The target is a thioesterase domain-containing protein from Actinomycetes.

Target sequence: MTVTAEAIYALAPYVRTLGVRFDRIAPDRVVARLAHSAALSTTGGGLHGGAVMGLADATAAVCAALNGSPGVAPATADSTTHFLRPVTDSAIATAVPMRVSARQVVVTVEVRDASGELCAHVVQTVRLLPPGT

Starting antibody Fv, numbered sequentially along each chain: VH: QVQLVQSGAEVKKPGSSVKVSCKASGYTFTDYFMSWVRQAPGQGLEYLGYIVPYFNMPNYNEKFKGRVTITADKSTSTAYMELSSLRSEDTAVYYCARGLPVFEDTPGQDVWGQGTMVTVSS VL: DVVMTQSPLSLPVTLGQPASISCRSSQSLLDVHGETFLNWFQQRPGQSPRRLIYKVSNRASGVPDRFSGSGSGTDFTLKISRVEAEDVGVYYCMQDLETPYTFGQGTKLEIK

Predicted starting complex, target first:
């Protein structure tokens, strides 16, 4: 079953506030976007690194939750971001599960710009908390 | 037939607690948010909060945080709202309402319980 | 909290005539994605509320097409093109952009 974007926004209002839009929500691949804006800019004019990390975190958390048992809640345990190129237009995050276990998912996220150039690479460990935790 | 049936009316003293139940039938309980709204006599609607039963994750109106607890029992398809440290201004009809769908391709039709009158008097 | 202010608070209307209810929010209900989070509810006498309109102008399932919503930003309107006897009740606007979700004071529609 695929969770609605509205359910994600209600559970994690920061995701809506940041401006993250989901293009695909499925267990094998989650795709999300974040448009550049003046409010999200860094000193060099590209998308702020914190915004890139926020996009990647949201995308990874959704991906991890979809690979857990029904009703699990994701909790980020670790995230490592390598910033490779600035994002000057739109950031497009693609999250895929790297390793799935009962209690955690390791997710890789590739953040690309509108031209398809790889701008950041993220490896994130997400714990899966049981229902009622 | 989709239905939300609430527990019966309650009369409470100030300082006590009340727990209102909302039993869902005719649909998959965990596929929807469950909201709680109250209405004081002759007054408008006031939002208390919601729960996402699939994730067991409540969200509360800060006005009531610390006094309100919203829970869900998946095995009985029942949501609960408990309000503590009751005051006379908590006298109201309390409604449960089925909210947003959690999953794609799930019907989004609004469904409300019949309401539960809670009277707080000394 | 986002304050929702309705006018009028009391609305006597002749059967078959149009009715219009205004709602103003203390801040914009437009999110960063271009969606506007304004709803209208109806509460008939002695009944639970029901949603009429969501996201400004979308009728909920089973709501007659004589009900319509419009507006943007902070100013919104509910219109009933031809009031029927069953439309008697209280109408509430409600925002669901920011928690806590908040309602207007209500507009009591009566047949005169």

All structures and binding outcomes described here were computed, and none was measured in an assay.

The first candidate carried heavy V52K + F103L, and its predicted affinity fell sharply from that of the starting antibody, which remained the template. Heavy Val52 had rested against target Leu11, while heavy Phe103 had covered target Met1 and Val3. The candidate could not be placed reliably on the target, so its contacts were unknown. A charge beside a leucine and the loss of an aromatic ring were both plausible costs, but their effects could not be separated.

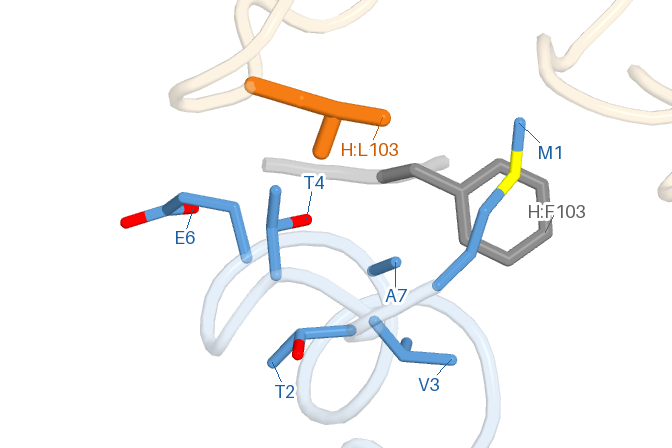
Heavy F103L is laid onto the earlier pose near target Met1, Val3 and Thr4, with the old side chain gray, the new one orange and target residues blue. Here and below, any dashes link polar atoms that lie close in one sampled model; the text counts only contacts that most of the models share.

Heavy D31S + F55V was disfavored by the calculation. Heavy Asp31 had made no stable contact, whereas heavy Phe55, in CDR-H2, had lain against target Leu11 and Gly71. No dependable binding geometry emerged for the candidate. Valine has much less reach and surface than phenylalanine, so poorer coverage of Leu11 was a reasonable explanation, although the serine may also have contributed.

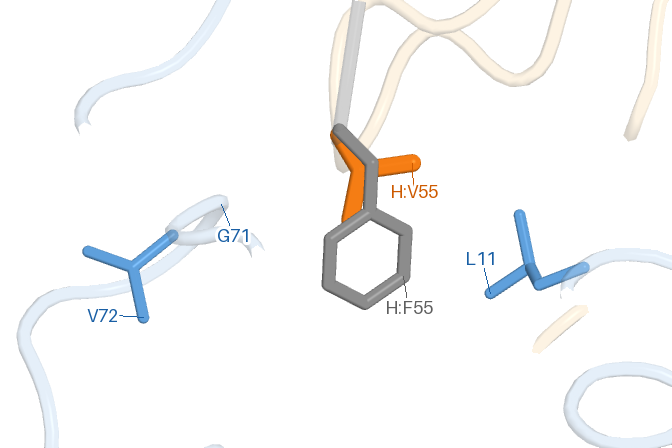
Heavy F55V is shown with target Leu11, Gly71 and Val72.

With heavy D31L + light L97V, predicted affinity decreased greatly. Heavy Asp31 had no regular partner on the target, and light Leu97 had only grazed target Arg16. The modelled complex again became uncertain, and such sparse contacts did not explain so large a loss.

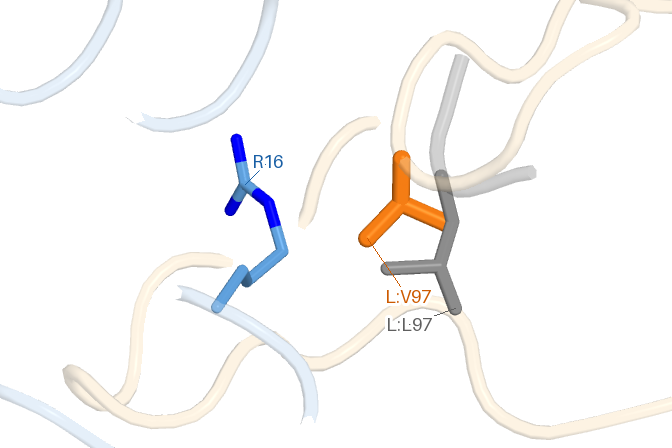
Light L97V is shown beside target Arg16.

Heavy P58K + G108D increased predicted affinity, and this candidate became the template. Neither position held a steady contact with the target before or after mutation. The gain at the interface appeared on the other chain, where the backbone of light His33 formed a hydrogen bond to target Arg21. Proline restricts a backbone and glycine frees it, so replacing them may have adjusted CDR-H2 and CDR-H3 and thereby the seating of the antibody. The effect was presumably indirect and could not be assigned to either mutation alone.

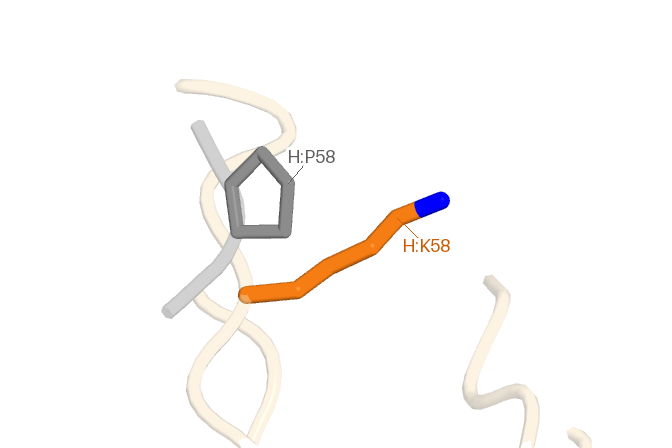
Heavy P58K is shown with no target residue near enough to be drawn.

Heavy F103Y lowered predicted affinity and was not kept. In the template, the phenylalanine lay across Met1, Thr2 and Val3 at the start of the target chain. Tyrosine retained Met1 and Val3 but lost Thr2. Because the two side chains differ only by a hydroxyl, the result suggested that this largely nonpolar patch offered little in return for accommodating a polar group, which found no hydrogen bond to the target.

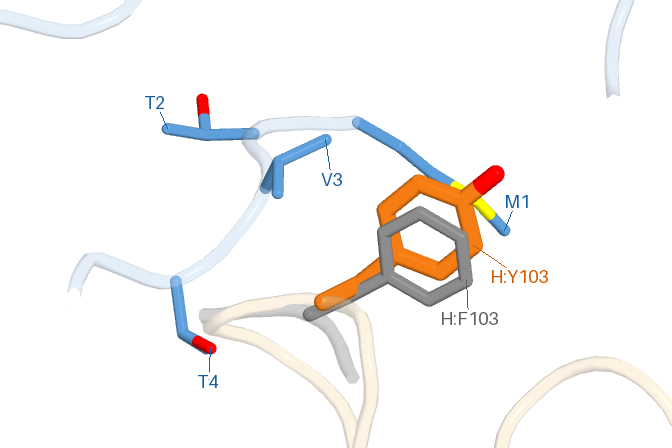
Heavy F103Y is shown with target Met1, Thr2, Val3 and Thr4.

The candidate bearing heavy V102M + light H33F was favored by the calculation, and both mutations entered the template. Heavy Met102 preserved the main-chain pairing with target Thr4, although a further hydrogen bond to that residue disappeared. Light His33 had touched target Tyr9, Gly19, Val20 and Arg21, hydrogen bonding to Tyr9, to the Val20 backbone and, through its own backbone, to Arg21. Phenylalanine gave up these bonds, kept the same neighbors and extended to target Arg16, while light Val32 lost its contact with Gly19.

A larger nonpolar ring may have suited this surface, since interfacial hydrogen bonds must repay the cost of displacing water and can yield little net benefit. The methionine, however, could equally have supplied the improvement.

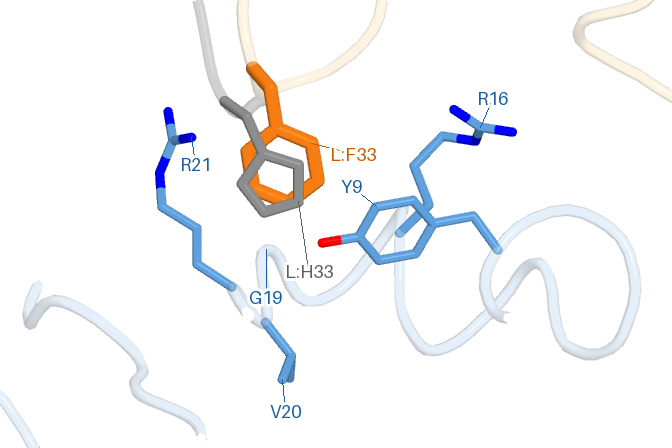
Light H33F is shown among target Tyr9, Arg16, Gly19, Val20 and Arg21.

Heavy P101L caused a large decrease in predicted affinity. The proline had only brushed target Thr4 and Ala7 in the template, yet with leucine there the antibody had no well-defined placement. The likely role of heavy Pro101 was conformational: its ring may have held CDR-H3 so that the following residues could pair with the target backbone.

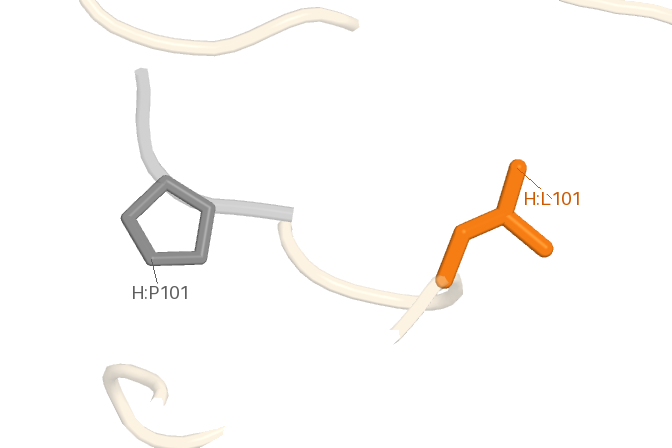
Heavy P101L is laid onto the earlier pose, with no target residue close enough to be drawn.

Predicted affinity also declined with heavy L100G. The leucine had made marginal contact with target Glu6 and Ala10, and glycine made none that persisted. In addition, heavy Phe33 lost its contact with target Leu11. Heavy Leu100 may therefore have buttressed other binding residues, and glycine may also have made the loop too flexible.

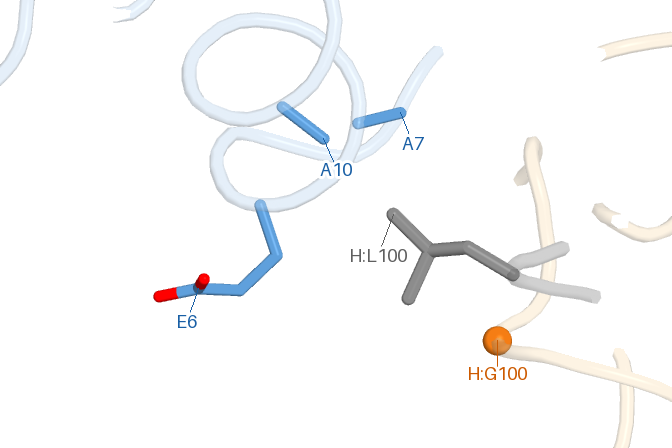
Heavy L100G is shown with target Glu6, Ala7 and Ala10.

Heavy Y50K left predicted affinity essentially unchanged, and the template kept its tyrosine. Both residues formed a hydrogen bond to the backbone of target Ala10. A tyrosine hydroxyl and a lysine ammonium group can each donate to a carbonyl oxygen, so a donor with sufficient reach seemed to matter more here than an aromatic ring.

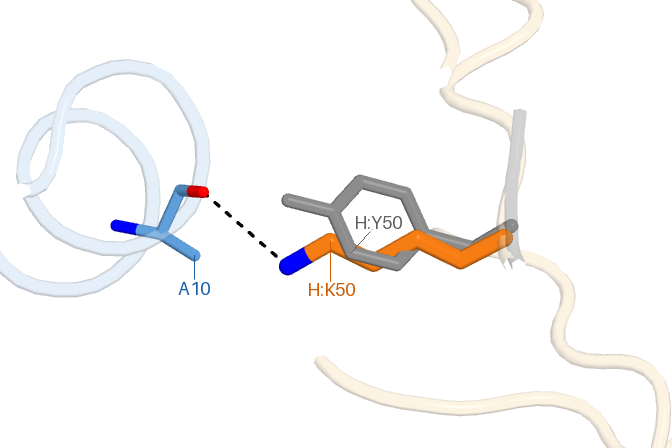
Heavy Y50K is shown beside target Ala10.

The calculation was similarly indifferent to heavy M102I + light F33Y, which was not carried forward. Heavy Ile102 maintained the main-chain bond with target Thr4 and added contact with Ala7. Light Tyr33 kept all the neighbors of the phenylalanine and restored hydrogen bonds to target Tyr9 and the Val20 backbone. These additions brought no net predicted gain, perhaps because desolvating the hydroxyl offset its bonds, or because the two mutations had opposing effects.

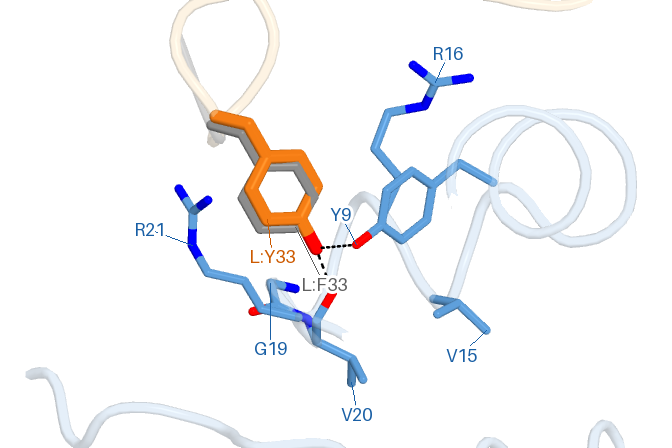
Light F33Y is shown among target Tyr9, Arg16, Gly19, Val20 and Arg21.

Heavy V52F + N56Q was strongly disfavored by the calculation. Heavy Phe52 still met target Leu11, as valine had. Heavy Asn56 had skimmed target Gly71, Pro131, Gly132 and Thr133, whereas glutamine settled against Pro131. These contacts did not account for the loss. Crowding around Leu11 in this arrangement was one possibility, and a disturbance of CDR-H2 by the glutamine was another.

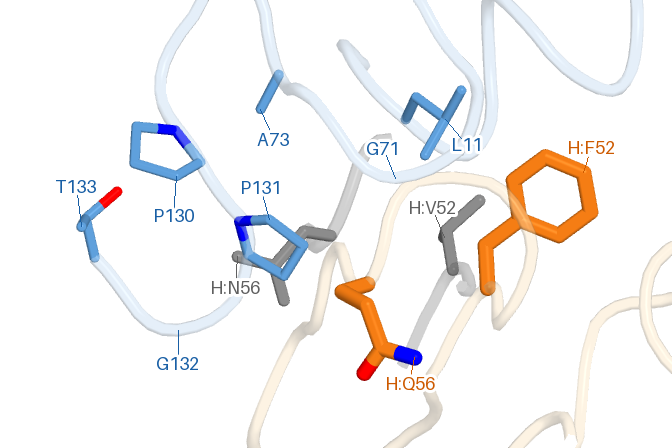
Heavy V52F + N56Q is shown with target residues including Leu11, Gly71 and Pro131.

With heavy T30F, predicted affinity rose, and the mutation joined the template. Threonine at this CDR-H1 position had made no lasting contact, but phenylalanine reached target Pro70 and Gly71. Heavy Met102 also gained contact with target Ala7. A proline ring and the exposed backbone of a glycine offer a good resting surface for an aromatic side chain, so the gain probably came from enlarging the interface without sacrificing an existing interaction.

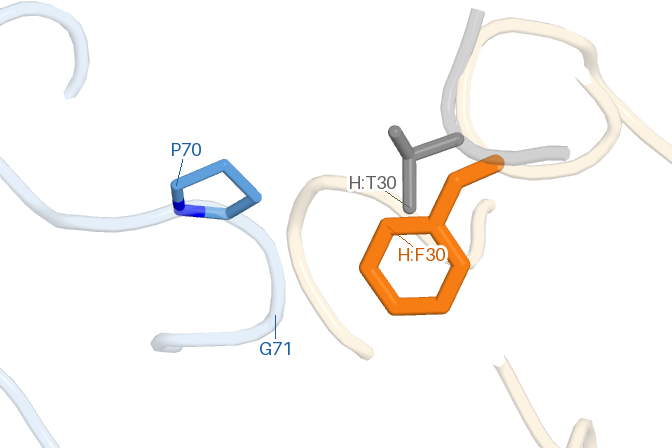
Heavy T30F is shown with target Pro70 and Gly71.

Heavy F33N decreased predicted affinity. The phenylalanine had covered Ala10 and Leu11 on a target helix, and the smaller, polar asparagine held on to neither. Although heavy Asn56 gained contact with target Gly71, heavy Met57 parted from target Pro74 and light Leu97 from target Arg16. The ring thus appeared both to bury nonpolar surface and to help seat the wider interface.

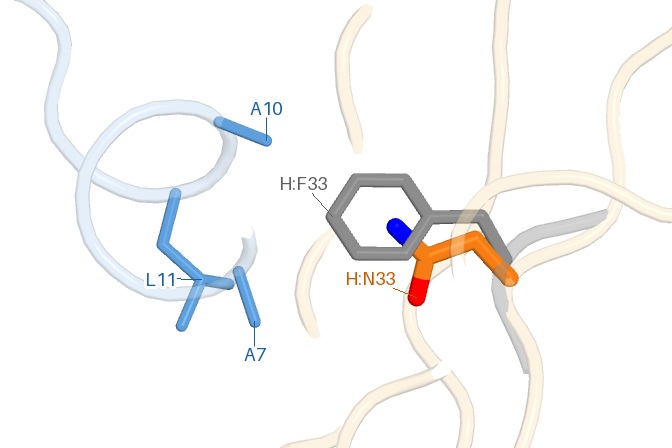
Heavy F33N is shown with target Ala7, Ala10 and Leu11.

Heavy V52W + F103V made no appreciable difference to predicted affinity, and the template was retained. The contacts nevertheless changed extensively. Heavy Trp52 reached beyond target Leu11 to Ala7 and to Met1 and Val3, former partners of heavy Phe103. Heavy Val103 instead lay against target Glu6 and Ala7, with its backbone hydrogen bonded to Thr4. Heavy Asp31, Phe33 and Tyr50 gained contacts with target Met1, Ala7 and Leu11, respectively. In exchange, heavy Phe55 lost Leu11, and heavy Met102 lost both Ala7 and its main-chain bond to Thr4. Gains and losses apparently balanced in a rearranged complex, so bulk at heavy position 52 was not invariably harmful.

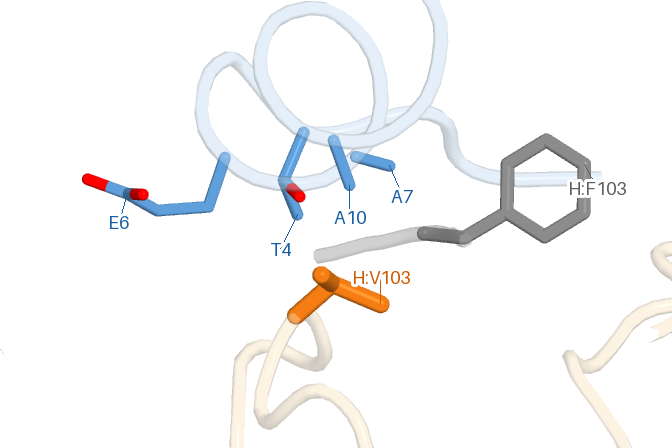
Heavy F103V is shown with target Thr4, Glu6, Ala7 and Ala10, with the earlier antibody laid onto the new pose.

The best design overall carried heavy T30F + P58K + V102M + G108D together with light H33F, and its predicted affinity was far higher than that of the starting antibody. Its interface was modelled with confidence.

Final sequence: VH: QVQLVQSGAEVKKPGSSVKVSCKASGYTFFDYFMSWVRQAPGQGLEYLGYIVPYFNMKNYNEKFKGRVTITADKSTSTAYMELSSLRSEDTAVYYCARGLPMFEDTPDQDVWGQGTMVTVSS VL: DVVMTQSPLSLPVTLGQPASISCRSSQSLLDVFGETFLNWFQQRPGQSPRRLIYKVSNRASGVPDRFSGSGSGTDFTLKISRVEAEDVGVYYCMQDLETPYTFGQGTKLEIK

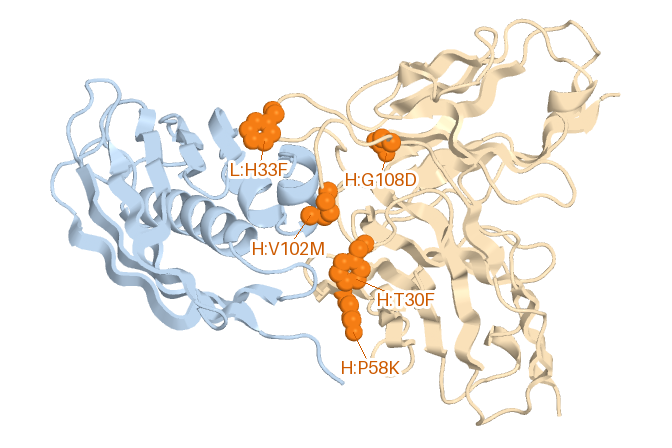
The final complex is shown with the target pale blue, the antibody pale orange and the side chains that differ from the start as orange spheres.

For this target, the predictions favored a nonpolar cluster around Leu11, supplied by heavy Phe33, Val52, Phe55, Met57 and Met102, with a hydrogen-bond donor at heavy position 50 for the backbone of target Ala10. They favored aromatic rings on the surrounding surfaces: heavy Phe30 alongside heavy Tyr54 at target Pro70 and Gly71, heavy Phe103 over target Met1 to Val3, and light Phe33 between target Tyr9 and the stretch from Arg16 to Arg21. The polar anchors included main-chain bonds from heavy residues 102 and 104 to target Thr4 and Thr2, and a salt bridge from light Asp31 to target Arg16, which light Phe37 and Leu97 also flanked.

The predictions argued against a small polar residue at heavy position 33, a hydroxyl on the ring of heavy Phe103, and glycine or leucine in place of heavy Leu100 or Pro101, respectively, however slight their contacts. Lysine or phenylalanine at heavy position 52, valine at heavy position 55 and replacements of heavy Asp31 also warranted caution, though each was examined only alongside another mutation. On the whole, the calculation favored broad aromatic coverage from well-supported loops, and additional hydrogen bonds did not guarantee a gain.